Substitutions in a Minibinder Against Acylphosphatase

The target was an acylphosphatase from Bacteroidota.

Target sequence: MHSLKNVRHHLKENKLRSVRIIVTGKVQGVFFRKYTLMKANETGVQGFVKNLPDGKVHIEITGNENAVNNFIAWCYTGSPNAVVEKVEVLEMEPVIFRNFEIHY

Starting binder sequence: SNPEAANSPRMKELLPQLIAALKKAGASSDTVLEAQMSYYFPDEADTRGLGEHLAATSKDAEVRRLARAMLEELQ

This is the structural model for those sequences.
Amino acid sequence: MHSLKNVRHHLKENKLRSVRIIVTGKVQGVFFRKYTLMKANETGVQGFVKNLPDGKVHIEITGNENAVNNFIAWCYTGSPNAVVEKVEVLEMEPVIFRNFEIHY
Amino acid sequence: SNPEAANSPRMKELLPQLIAALKKAGASSDTVLEAQMSYYFPDEADTRGLGEHLAATSKDAEVRRLARAMLEELQ
Repeated sequence: MHSLKNVRHHLKENKLRSVRIIVTGKVQGVFFRKYTLMKANETGVQGFVKNLPDGKVHIEITGNENAVNNFIAWCYTGSPNAVVEKVEVLEMEPVIFRNFEIHY
Repeated sequence: SNPEAANSPRMKELLPQLIAALKKAGASSDTVLEAQMSYYFPDEADTRGLGEHLAATSKDAEVRRLARAMLEELQ
């Protein structure tokens, strides 16, 4: 991409969506972040996931509408031993991510 | 706690034993995968959570013994 304006235009024309997701519950110490990486690869979203100091999990992703919707739906279940109590989804201005990463 | 303990030489000895014990005990594929992920992608929070879960719930004595040894290493 040659400029930020061109990148933002490209993201909107390709119907790309960026969201911030906050997951509340028993979601740390249950491999949530590692299963999130696997789900991101499966759905085709890019972004990151991290544990927050308050016990929540913070996710930011970009992908096409179907990929983002499928990813969000999975967040309500999470990893096998997670107990997900709340999923908050906030729309973001379009952002490009190079891959999906776990942040520590 | 010490995040480096999840990747210590002792933990690297314990996790292969845990993986073998889990397979022999017929543990779920998810549980075996979690132990494998703890070996290849160490993380103190996940490794502690796995140890606590197995020590509390596994019906296999060797699995419980190894889980408790992992928790001791993470102290």

All structures and effects on binding described here were computed, not measured.

1. The first round changed the binder's E to R at position 4 and A to N at position 45. E4, in helix 1, had no lasting contact with the target, while A45, in helix 4, grazed the target's G29, R33 and N51. Predicted affinity was essentially unchanged, and the starting design stayed the best so far. R4 likewise made no steady contact, and N45 brushed the same three residues.

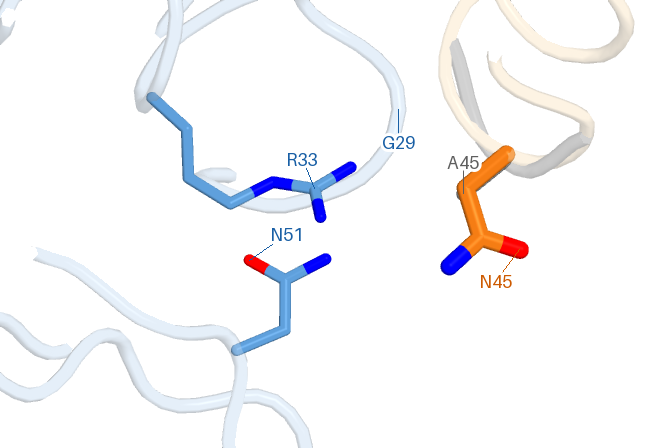
A to N at binder position 45 near target G29, R33 and N51, with the old side chain gray, the new one orange and target residues blue. Here and below, any dashes link polar atoms that lie close in one sampled model; only those that persist from model to model count as bonds in the text.

2. E to D at position 34 shortened a helix 3 side chain that lay against the target's F31 and Y35 and hydrogen-bonded to Y35. The variant was predicted to bind about as well and was not adopted. D34 lost the packing against Y35 but kept the hydrogen bond and the F31 contact, which apparently sufficed.

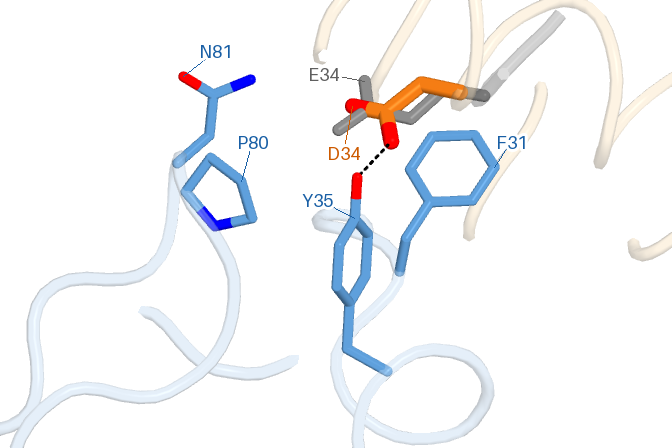
E to D at binder position 34, with target F31 and Y35.

3. E to L at position 34 put a nonpolar side chain in place of the same hydrogen-bonding glutamate. This design was predicted to bind much more weakly and was dropped. It could not be placed reliably on the target. Leucine's side chain cannot form hydrogen bonds, so losing the link to the target's Y35 was a likely cause.

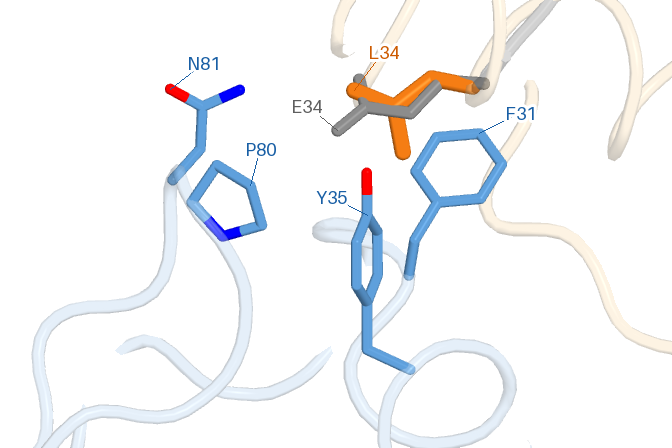
E to L at binder position 34, overlaid on the earlier pose beside target F31 and Y35.

4. The binder's loop residue D43, which formed a salt bridge with the target's R33, was tested with D to V at position 43. Predicted affinity fell sharply, and the substitution was discarded. No dependable complex emerged, plausibly because valine offered the arginine no negative charge.

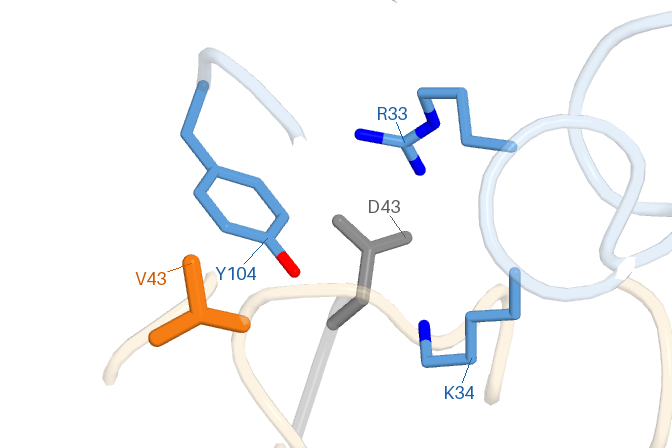
D to V at binder position 43, overlaid on the earlier pose beside target R33 and K34.

5. Next came D to N at position 46, in helix 4. D46 hydrogen-bonded to the backbone of the target's V30 and F31, rested against F31, and formed salt bridges with its R33 and K34. The substitution was expected to hurt greatly and was not kept. The binder's placement became uncertain. Asparagine is nearly the same size as aspartate but neutral, which suggested that this site depended on the charge.

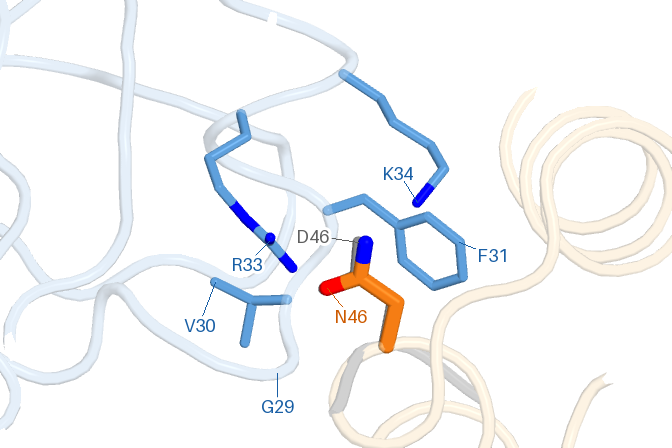
D to N at binder position 46, overlaid on the earlier pose beside target V30, F31, R33 and K34.

6. E to F at position 34 introduced an aromatic ring where glutamate had met the target's F31 and Y35. The variant was predicted to bind far worse and was set aside. No convincing arrangement was found. Although rings can stack, phenylalanine, like leucine, could not supply the hydrogen bond that both acidic residues had made.

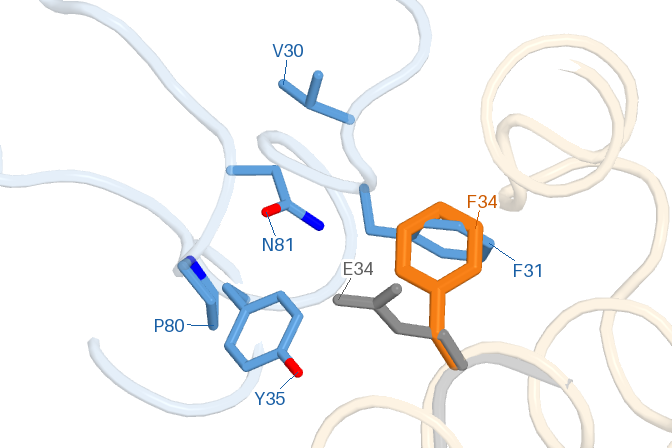
E to F at binder position 34, overlaid on the earlier pose beside target F31 and Y35.

7. M to L at position 37 altered a helix 3 residue nestled against the target's F31, K34 and Y35. Predicted affinity hardly moved, so methionine stayed. L37 touched F31 and K34 but not Y35, and the backbone hydrogen bond between the binder's F41 and the target's K34 disappeared. The remaining hydrophobic contact seemed to be enough.

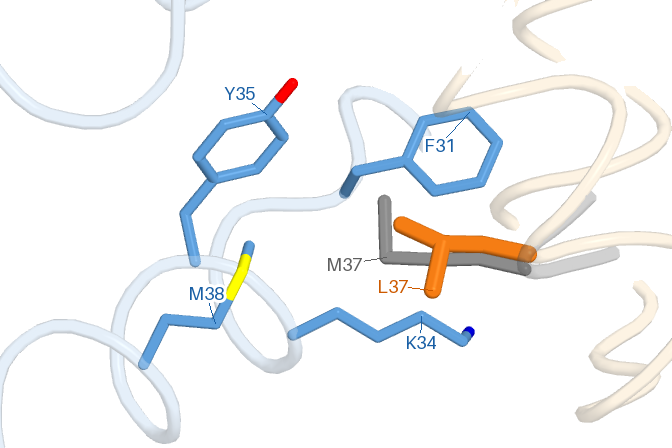
M to L at binder position 37, with target F31, K34 and Y35.

8. This round combined D to A at position 30 with E to D at position 34. In helix 3, D30 had leaned on the target's P80, and E34 on its F31 and Y35. The pair was predicted to bind much more weakly and was rejected. Its position on the target was unresolved. Since D34 alone had been tolerated, the cause was probably alanine's short reach toward P80, or the shortening of both side chains at once.

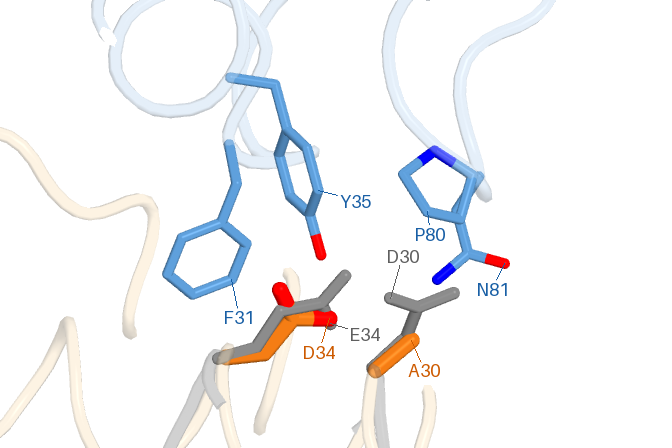
D to A at binder position 30 and E to D at 34, overlaid on the earlier pose beside target F31, Y35 and P80.

9. L to F at position 50 enlarged a helix 4 side chain that sat against the target's F31. Predicted affinity was far lower, and leucine was retained. The model gave no trustworthy complex. Both residues are hydrophobic, so the ring's bulk or shape may have been the difficulty.

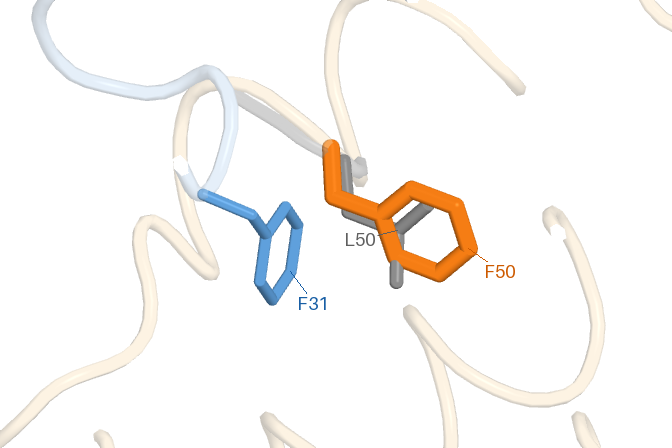
L to F at binder position 50, overlaid on the earlier pose beside target F31.

10. A to M at position 45 placed a long, nonpolar side chain where alanine had skimmed the target's G29, R33 and N51. The variant was predicted to bind far worse and went no further. It had no well-defined placement. This largely polar edge had accepted asparagine but perhaps lacked room for methionine.

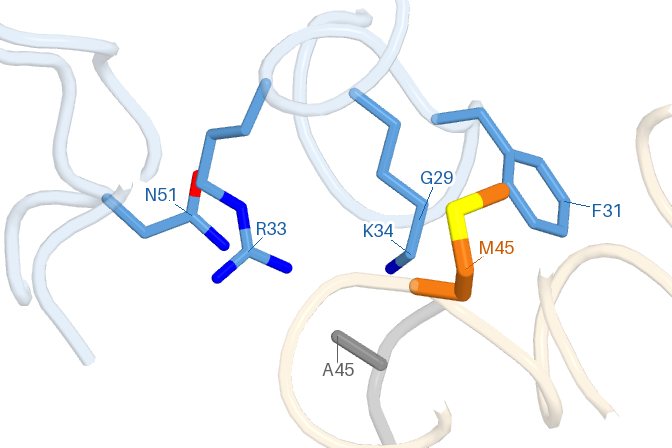
A to M at binder position 45, overlaid on the earlier pose beside target G29, R33 and N51.

11. D to M at position 43 again replaced the salt-bridge partner of the target's R33. It was expected to hurt severely and was not carried forward. The complex could not be modelled with confidence. Branched valine and flexible methionine had now fared alike, pointing to the loss of the aspartate's charged group.

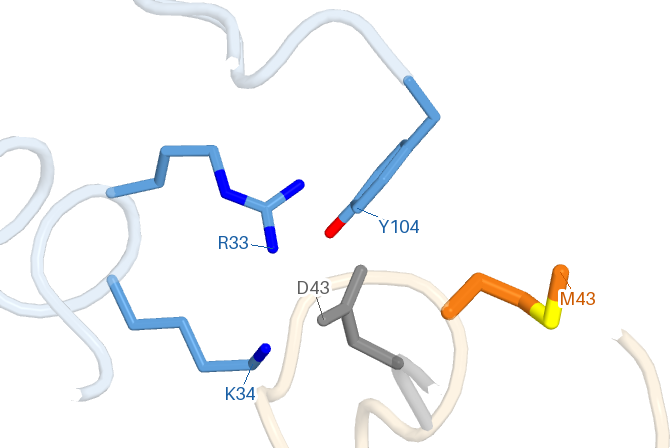
D to M at binder position 43, overlaid on the earlier pose beside target R33 and K34.

12. A to Q at position 45 was paired with D to L at position 46. A45 had made only glancing contacts, whereas D46 engaged the target's V30, F31, R33 and K34. Predicted affinity dropped steeply, and neither substitution was kept. No reliable binding mode remained. Losing D46's charge could have been enough, given round 5, but the glutamine's share was unknown.

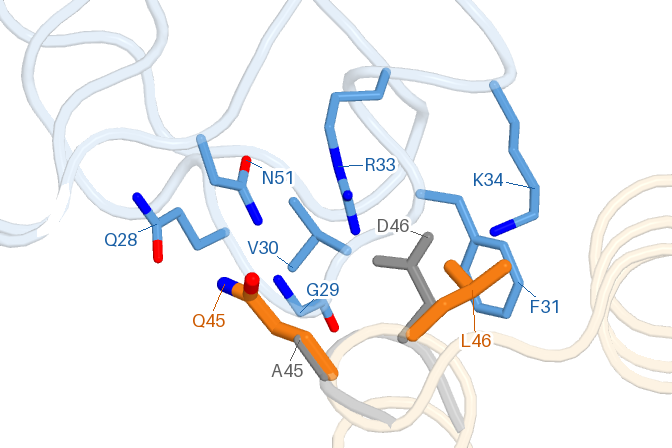
A to Q at binder position 45 and D to L at 46, overlaid on the earlier pose beside target G29, V30, F31, R33 and K34.

13. A to R at position 45 brought a long, positive side chain to the spot bordering the target's G29, R33 and N51. This design was predicted to bind more weakly, so the starting design remained the best so far. R45 lay against the target's Q28 and hydrogen-bonded to it. The binder's D30 also gained a hydrogen bond to the target's Y35, while its F41 lost the backbone bond to K34. Crowding, or repulsion from the target's R33, may have outweighed the new contacts.

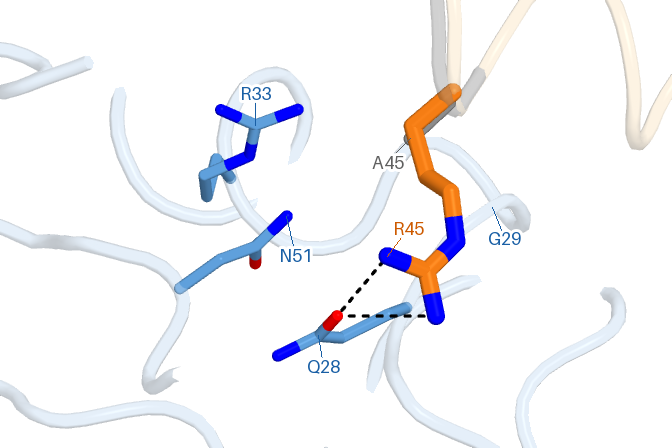
A to R at binder position 45, with target Q28, G29, R33 and N51.

14. L to R at position 33 replaced a helix 3 leucine that rested on the target's M38. The variant was predicted to bind more tightly and became the best design so far. The binder's new R33 only brushed the target's Y35 and M38, and its F41 lost the backbone hydrogen bond to the target's K34. These contacts did not explain the gain.

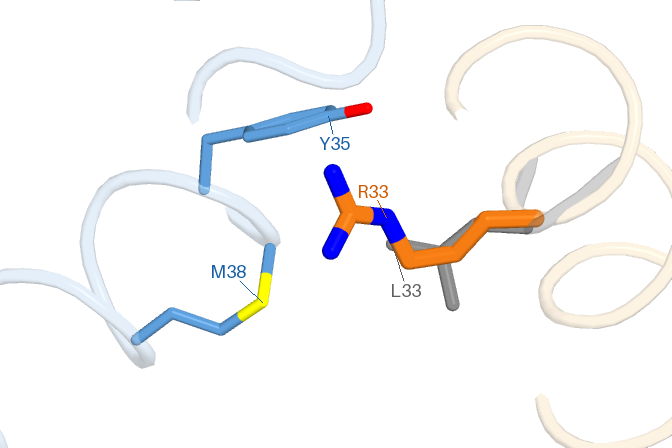
L to R at binder position 33, with target Y35 and M38.

15. On this new design, R to Q at position 33 was combined with S to L at position 38, both in helix 3. The arginine had lightly touched the target's Y35 and M38, and the serine its F31. Predicted affinity was much lower, and both substitutions were discarded. The binder found no clear placement. Loss of the arginine, crowding by leucine near F31, or both could have been responsible.

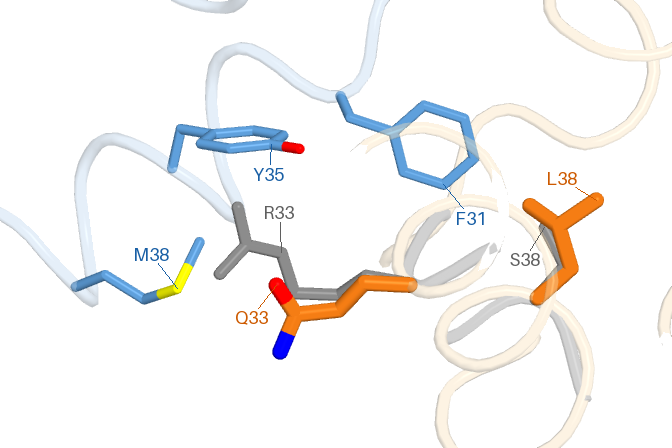
R to Q at binder position 33 and S to L at 38, overlaid on the earlier pose beside target F31, Y35 and M38.

16. D to E at position 43 came with A to T at position 45. D43 had paired with the target's R33, and A45 had grazed its G29, R33 and N51. Together they were expected to hurt badly, leaving the round 14 design as the best so far. The modelled complex was unreliable even though position 43 stayed acidic. Glutamate's extra length or threonine's branching may have fitted poorly, but neither was tested alone.

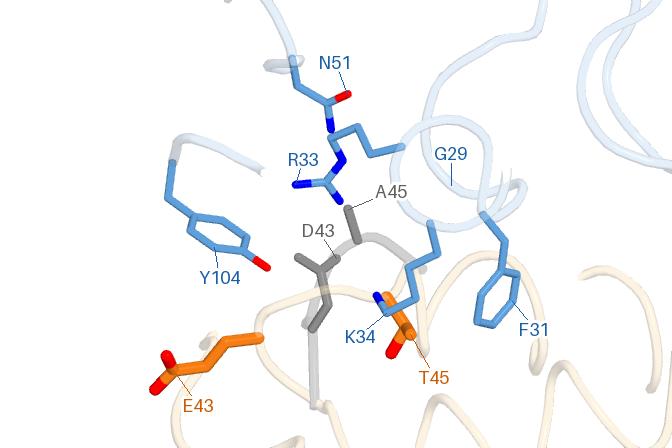
D to E at binder position 43 and A to T at 45, overlaid on the earlier pose beside target G29, R33 and N51.

17. D to H at position 30 was made together with F to E at position 41. D30 had rested on the target's P80, and the loop residue F41 by now made only slight contact with its K34. The design was predicted to bind better, and both substitutions were kept. H30 preserved the P80 contact, and E41 restored the backbone hydrogen bond to K34. A ring against proline or an acid near lysine might have helped, but their contributions could not be separated.

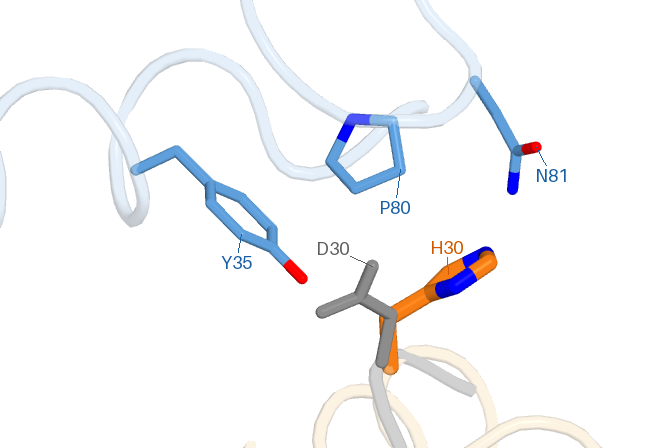
D to H at binder position 30, with target Y35, P80 and N81.

The round 17 design was the best overall. It carried H30, R33 and E41, had a confidently modelled interface, and was predicted to bind far more tightly than the starting design.

Final binder sequence: SNPEAANSPRMKELLPQLIAALKKAGASSHTVREAQMSYYEPDEADTRGLGEHLAATSKDAEVRRLARAMLEELQ

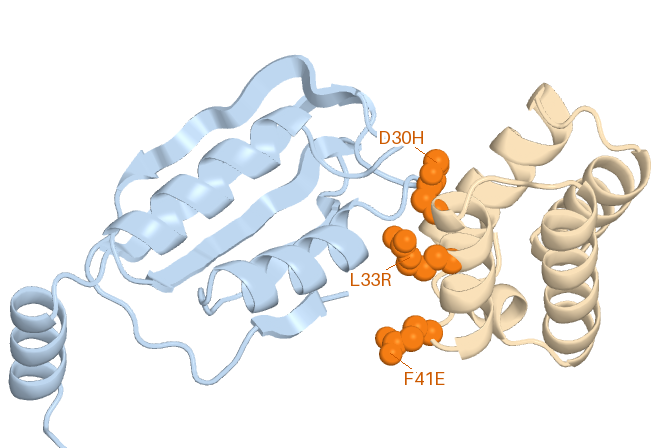
The final complex, with the target pale blue, the binder pale orange and the side chains that differ from the start as orange spheres.

Against this target, the predictions favored a binder that surrounded the target's F31 while supplying acidic partners to the groups nearby. Binder D46 hydrogen-bonded to the backbone of the target's V30 and F31, and both D46 and D43 formed salt bridges with the target's R33. Binder position 34 needed a hydrogen-bond partner for the target's Y35, with either E or D serving. M or L at binder position 37 and L at 50 provided hydrophobic contact with F31. At the margins, the predictions favored R over L at binder position 33, and H30 together with E41, which met the target's P80 and K34 respectively.

The substitutions to avoid, as predicted, were those that removed the charge at binder positions 43 or 46, made position 34 nonpolar, put phenylalanine at 50, or placed a long side chain such as M or R at 45.